The target is the CARD domain of rat NLR family CARD domain-containing protein 4.

Target sequence: MNFIKENSQALIQRMGIVVIKQICDDLFALNVLNGEEVAIICSHRVEQDAARDIVHMILKKGSAACNLFLKSLENWNYPVYQDLTGHS

Starting antibody Fv (heavy chain H: and light chain L:, each numbered sequentially): VH: QVQLVQSGAEVKKPGASVKVSCKASGYDFRGYIINWVRQATGQGLEWMGWMFPRINITGYAQKFQGRVTMTRNTSISTAYMELSSLRSEDTAVYYCARTGSPAEEDPDYRMSVWGQGTTVTVSS VL: QSVLTQPPSVSAAPGQKVTISCSGSSSNVDLDNVYWYQQLPGTAPKLLIYSNNERASGIPDRFSGSKSGTSATLGITGLQTGDEADYYCGTVDLNDEIVFVFGGGTKLTVL

Predicted complex (target, then binder):
């Protein structure tokens, strides 16, 4: 079950551009994204479009990618992570 | 200036454990994964796993699951690889390697900085 | 596990050209970028080619890379005796887990 798919609209609305870039750096280091993919995400002028692209890409890459995204989100935006996963 | 310096050679008996260290300098240790790769004499490179210091997560090659532990101490910029239940087949040179940095290299680099290697010999 | 297949050896005379193949699959070579490493005797590996066809800093232009489908190729022209080394391809495998895999390695002999 991919809870990111179920919560994609909340992620898109609540991730800021700074957090998106920090998550991109983590996901590049973790081999989830390559440099072209990071450039595509980070080229957006509207942060919701960048958020949409990163969510779309990790969903296409499968559950391992989604799990690493969530670990990065927990590190960089714990309030959003906590709200979406139900952790307190 | 980016360097990875590994601990010295080890000689171990079968069934023992070995812990190899990899001290990083010249960059932000937390922001880059450290890979561990080994090479037996006359053999190819064998990827063992990675460790991401920022959030303390690891991924291990299936062959080493249950025998390998990769850790770090961020205060001294040092990564560790521990391999347990050693056998003669574990005799190899063990390398740590770091992914490149956008500030230093092309952002698409992978395993561009290598440690000097640590020889581990397992003999009875 | 050698997920990536390379010929065990290749040879050619000084000044000649060789190619070294790397066969992967749809979960690795076809899907993500291929890297090439040179390992001179007694040394750690050195990055030659990244992102399929880009030379790492300081690598002369007689080294080249290409990729088509599930196969990648390292090309070396103007062979020198100093090019005698083992050569490895590597890539990310996106099958069930995200792991880095190496080819079995190719020993280049310059005759």

All structures and outcomes described here are computed predictions, and none has been checked by experiment.

Problem: H:Pro102, in CDR-H3, has no stable contact with the target. What does serine in its place do?

Solution: The mutant is predicted to bind worse than the starting design, which is kept. Serine makes no stable contact either, so the interface offers no explanation; proline's rigid ring may help shape the loop.

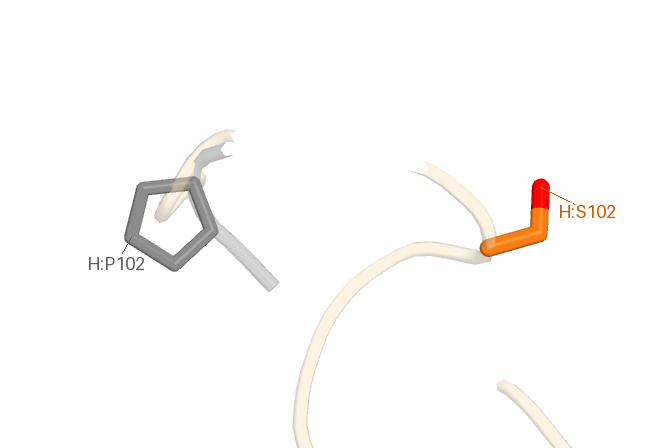
Serine in place of H:Pro102, with the old side chain gray and the new one orange; target residues, blue in these close-ups, are too distant to appear here. These views use one predicted model apiece and draw its polar contacts as dashes; only those that persist from model to model count as bonds in the text.

Problem: L:Glu97, in CDR-L3, only grazes target Ala64. How does glycine fare in its place?

Solution: This edit is expected to enhance affinity, and the mutant becomes the best design so far. Glycine has no lasting contact, but H:Ile55 now rests against target Asp26 and Ser72. H:Asp108 loses its hydrogen bond to target Gly35, and H:Arg110 loses those to target Asn31 and Leu33. A more flexible CDR-L3 may let the antibody settle more snugly around CDR-H2.

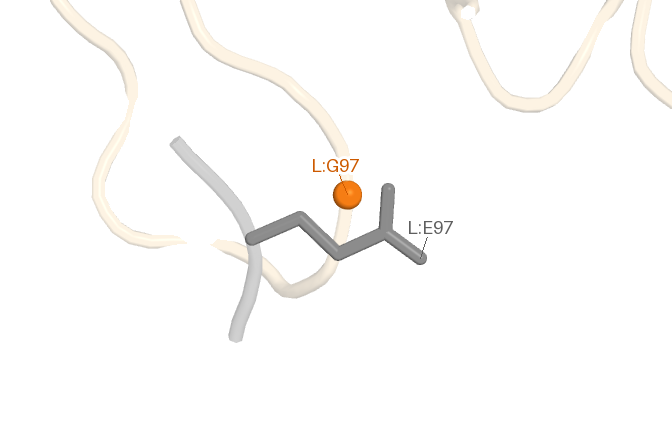
Glycine in place of L:Glu97, with no target residue near enough to show.

Problem: With L:Gly97 carried forward, what follows from alanine in place of H:Thr99, a CDR-H3 residue with no regular partner on the target?

Solution: Alanine is expected to hurt and is dropped. It makes no stable contact itself. H:Arg110, L:Val92 and L:Ile98 engage target Asn31, while H:Ile55 leaves target Asp26 and Ser72. Threonine may support the loop's base and so influence the fit indirectly.

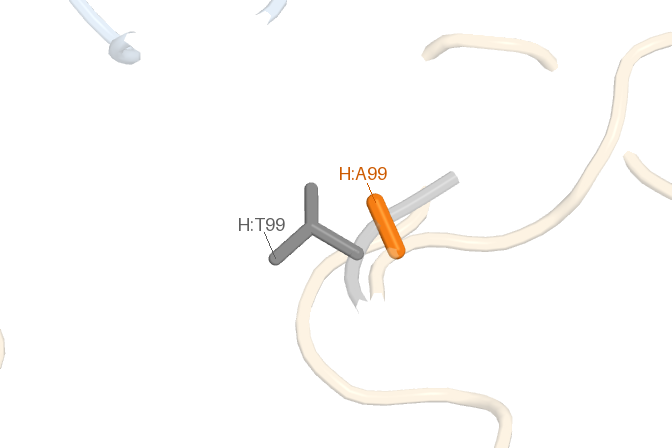
Alanine in place of H:Thr99, with no target residue in range.

Problem: Neither H:Ser101 nor H:Pro102 holds on to the target. What if CDR-H3 carries glutamine and serine in their respective places?

Solution: The pair is expected to reduce affinity relative to the best design so far. Glutamine brushes target Asp25, Phe28 and Ala29, and serine just reaches that same phenylalanine. The serine was already unfavorable alone, and such glancing contacts apparently do not compensate.

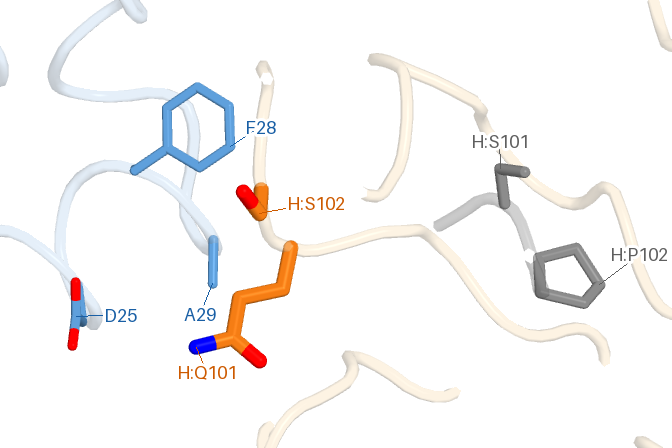
Glutamine and serine in place of H:Ser101 and H:Pro102, beside target Asp25, Phe28 and Ala29.

Problem: L:Asn33, in CDR-L1, makes no persistent target contact. What is the effect of histidine in its place?

Solution: Histidine is predicted to be harmful. It does lie against target Asn34 and hydrogen-bond to target Glu36, and the pose shifts, bringing CDR-H3 to target Phe28, Gly35 and Val38. However, H:Ile55 loses target Asp26 and Ser72, which may cost more than the new contacts repay.

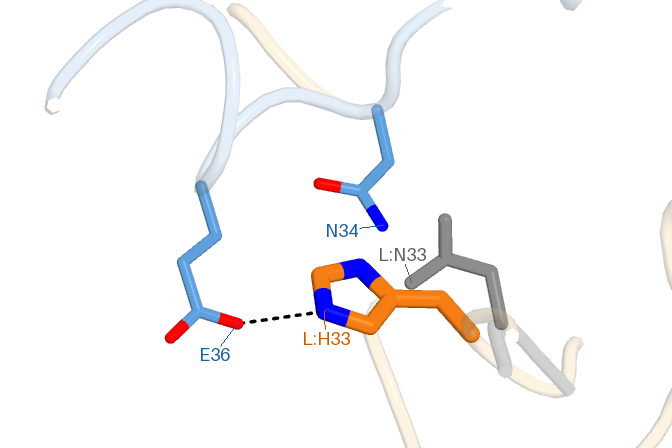
Histidine in place of L:Asn33, with target Asn34 and Glu36.

Problem: H:Phe52, in CDR-H2, lies across target Asp26, Ala29 and Leu30, whereas H:Ser101 has no stable contact. What happens with leucine in place of the former and glutamine in place of the latter?

Solution: Together they are predicted to be severely damaging. The antibody can no longer be placed reliably on the target, and this mutant alone cannot show which edit is responsible.

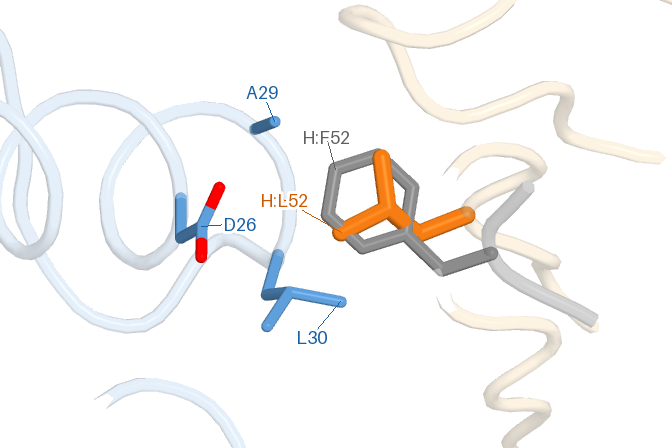
Leucine in place of H:Phe52, with target Asp26, Ala29 and Leu30.

Problem: What about leucine in place of H:Phe52 alone, changing only the side chain that covers target Asp26, Ala29 and Leu30?

Solution: This mutant is predicted to bind far worse than the best design so far, again without a dependable pose, so leucine suffices for the loss. Although hydrophobic, it probably cannot cover this stretch of helix as a broad, flat ring does.

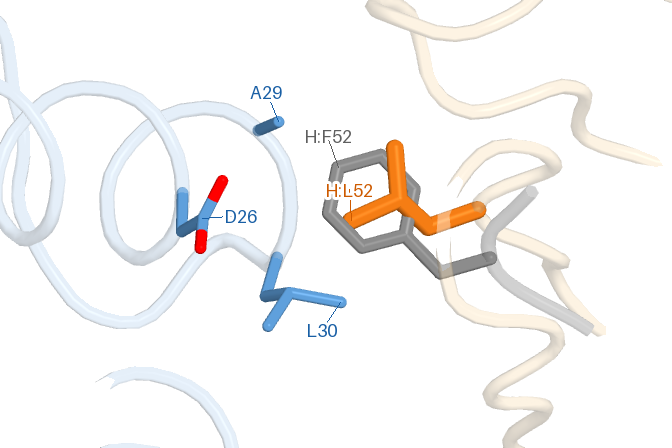
Leucine in place of H:Phe52 as a single edit, near target Asp26, Ala29 and Leu30.

Problem: H:Gly100, in CDR-H3, has no lasting contact with the target. Does alanine in its place make a difference?

Solution: The edit is expected to reduce affinity. Alanine skims target Phe28, the antibody shifts, and H:Arg110 and L:Val92 pick up target Asn31. The added methyl group may crowd the loop or restrict a backbone shape that glycine permits.

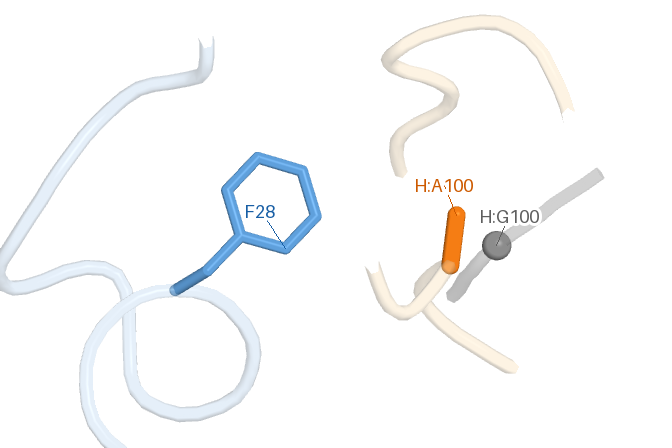
Alanine in place of H:Gly100, near target Phe28.

Problem: H:Ile33, in CDR-H1, sits against target Leu30, and H:Asp108, in CDR-H3, hydrogen-bonds to target Asn31. How do phenylalanine and asparagine fare in their respective places?

Solution: The combination is expected to hurt badly, and no trustworthy pose emerges. Added bulk beside target Leu30 or the loss of a negative charge could be responsible; this pair does not separate them.

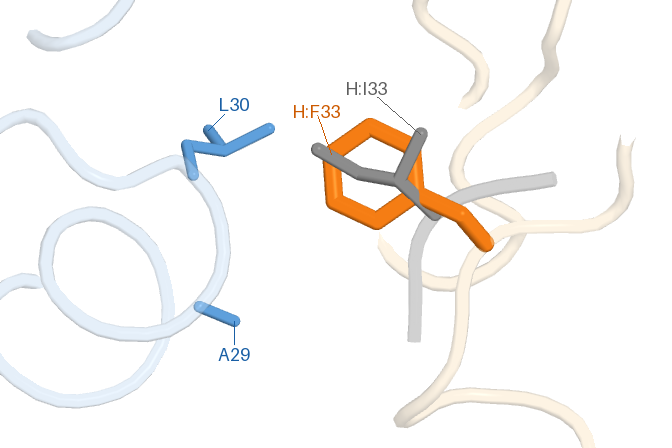
Phenylalanine in place of H:Ile33, with target Ala29 and Leu30.

Problem: H:Ile57, in CDR-H2, touches target Leu30 and Lys71. What does its isomer leucine do in its place?

Solution: Leucine is predicted to be very harmful. It reaches the same target residues, but the pose moves: H:Asp108 and H:Arg110 gain target Phe28, while H:Ile55 parts from target Asp26 and Ser72. Where the side chain branches seems to determine how CDR-H2 is seated.

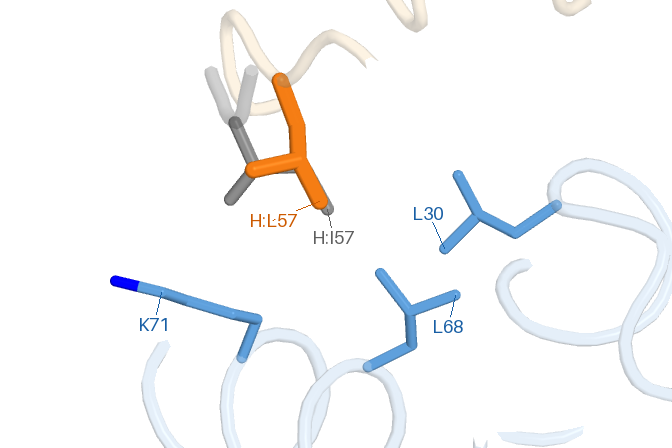
Leucine in place of H:Ile57, among target Leu30, Leu68 and Lys71.

Problem: H:Ile55, also in CDR-H2, nestles against target Asp26, Ser72 and Asn75. What comes of valine in its place?

Solution: Valine is expected to reduce affinity sharply. The pose is too uncertain to give new contacts. Valine keeps the branching but is one carbon shorter, so isoleucine's reach may be needed to span these helical residues.

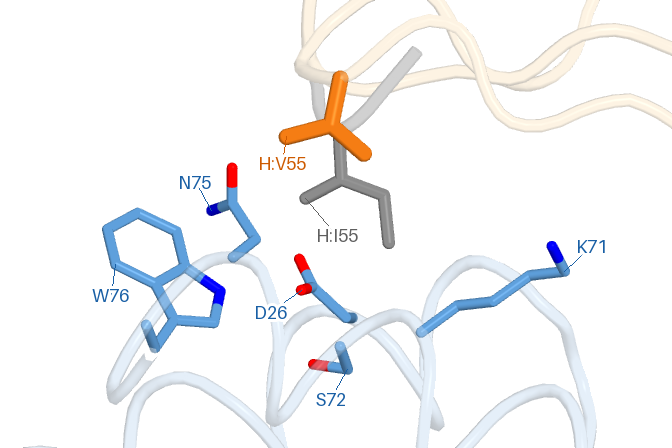
Valine in place of H:Ile55, overlaid on the earlier pose with target Asp26, Lys71, Ser72, Asn75 and Trp76.

Problem: What does phenylalanine in place of H:Ile33, the CDR-H1 neighbor of target Leu30, do by itself?

Solution: Even alone it is predicted to be highly damaging, leaving no convincing pose. The loss therefore does not require the edit at H:Asp108. A rigid ring is probably too large for the space beside target Leu30.

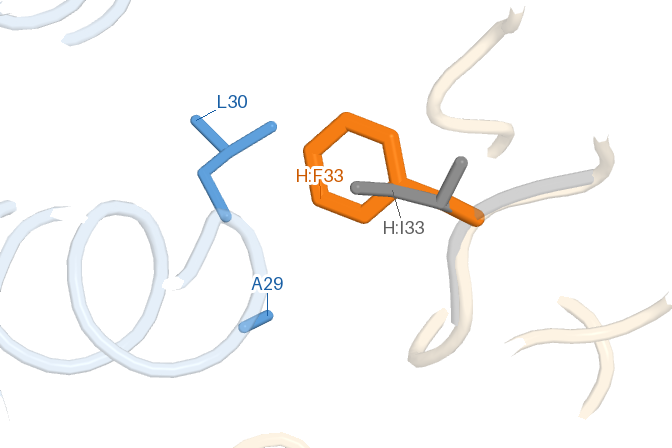
Phenylalanine in place of H:Ile33, overlaid on the earlier pose with target Ala29 and Leu30.

Problem: H:Asp108 hydrogen-bonds to target Asn31, which H:Arg110 only brushes. What if serine and aspartate take their respective places in CDR-H3?

Solution: The mutant is predicted to bind worse. Neither new residue keeps a contact, although H:Tyr109 now hydrogen-bonds to the backbone of target Leu30 and leans on target Asn31. The lost hydrogen bond or the rearranged loop charges may matter, but neither edit is tested alone.

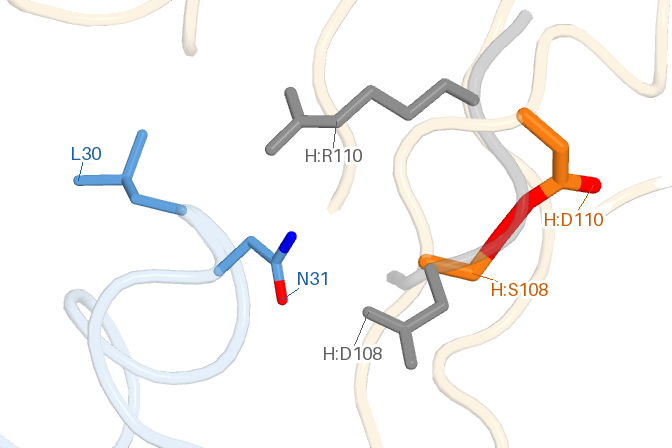
Serine and aspartate in place of H:Asp108 and H:Arg110, with target Leu30 and Asn31.

Problem: H:Pro107, in CDR-H3, rests on target Phe28 and Asn31. How does tryptophan do in its place?

Solution: Tryptophan is expected to hurt greatly, and the complex has no reliable modelled arrangement. The edit adds considerable bulk and removes a backbone constraint, either of which could upset the fit.

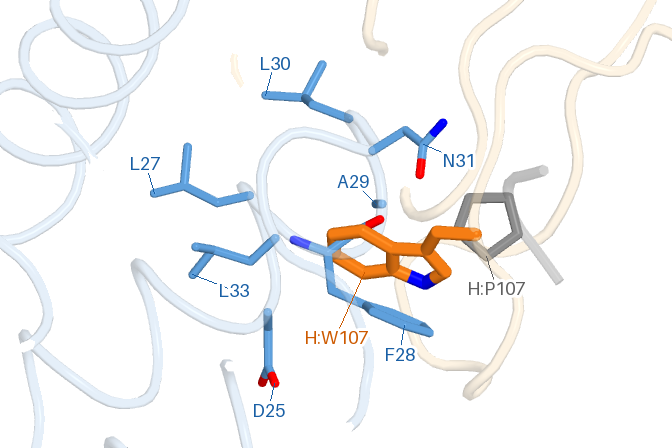
Tryptophan in place of H:Pro107, overlaid on the earlier pose with target residues including Phe28 and Asn31.

Problem: In the best design so far, neither L:Val29 in CDR-L1 nor L:Ile98 in CDR-L3 keeps a target contact. What results from serine and tyrosine in their respective places?

Solution: The pair is predicted to be advantageous, and both edits join L:Gly97 in the best design so far. Serine makes no stable contact, while tyrosine settles onto target Val32, Ala64, Ala65 and Leu68. An aromatic ring covering this nonpolar patch is a plausible reason, though the two edits' contributions cannot be separated.

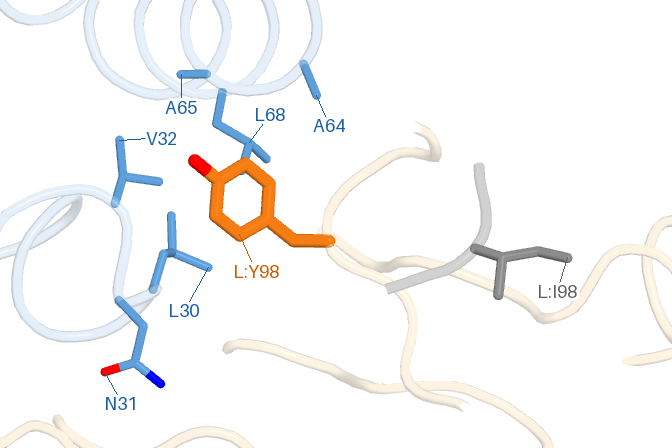
Tyrosine in place of L:Ile98, with target residues including Val32, Ala64, Ala65 and Leu68.

Problem: H:Phe52 covers target Asp26, Ala29 and Leu30. Nearby, H:Arg54 forms a salt bridge with target Asp26, hydrogen-bonds to the backbone of target Asp25 and lies against target Trp76. What do isoleucine and asparagine do in their respective places?

Solution: This mutant is predicted to bind far worse and is set aside. No credible pose is found. Losing the ring may be enough, as with leucine, and the short, neutral asparagine cannot form arginine's salt bridge, but each edit's share is unknown.

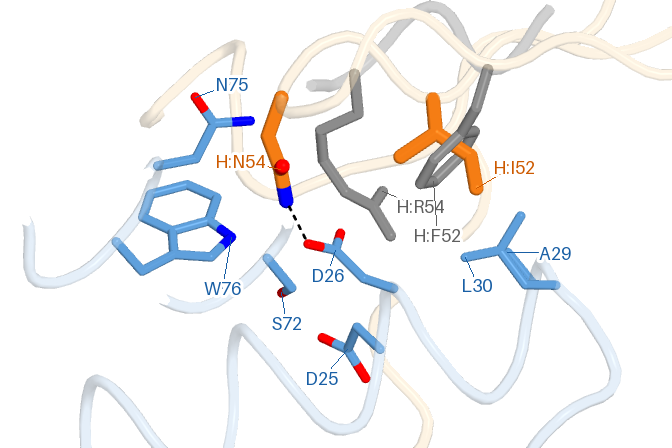
Isoleucine and asparagine in place of H:Phe52 and H:Arg54, with target residues including Asp25, Asp26, Ala29, Leu30 and Trp76.

The best design overall has serine in place of L:Val29, glycine in place of L:Glu97 and tyrosine in place of L:Ile98. It is predicted to bind far better than the starting design, with a confidently modelled interface.

Final sequence: VH: QVQLVQSGAEVKKPGASVKVSCKASGYDFRGYIINWVRQATGQGLEWMGWMFPRINITGYAQKFQGRVTMTRNTSISTAYMELSSLRSEDTAVYYCARTGSPAEEDPDYRMSVWGQGTTVTVSS VL: QSVLTQPPSVSAAPGQKVTISCSGSSSNSDLDNVYWYQQLPGTAPKLLIYSNNERASGIPDRFSGSKSGTSATLGITGLQTGDEADYYCGTVDLNDGYVFVFGGGTKLTVL

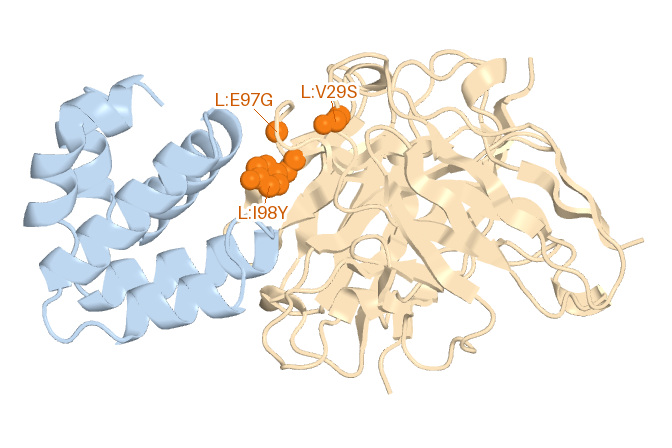
The whole final complex, with the target pale blue, the binder pale orange and the side chains that differ from the start as orange spheres.

The predictions favor a binder that fits closely against the target's helices, chiefly through CDR-H2. H:Ile33, H:Trp50 and H:Phe52 surround target Leu30, with a compact aliphatic side chain preferred at H:33 and an aromatic ring at H:52. H:Arg54 supplies a long, positive partner for target Asp26, though it is never edited alone. Isoleucine is favored at H:55, against target Asp26, Ser72, Asn75 and Trp76, and at H:57, against target Lys71. In the light chain, the predictions favor glycine at L:97 and, together with L:Ser29, a tyrosine at L:98 over target Val32, Ala64, Ala65 and Leu68.

They argue against even conservative swaps at H:52, H:55 and H:57, against bulky rings at H:33 and H:107, and against every CDR-H3 change tried. Extra contacts around target Phe28 and Asn31 are not expected to help when they come with H:Ile55 leaving target Asp26 and Ser72.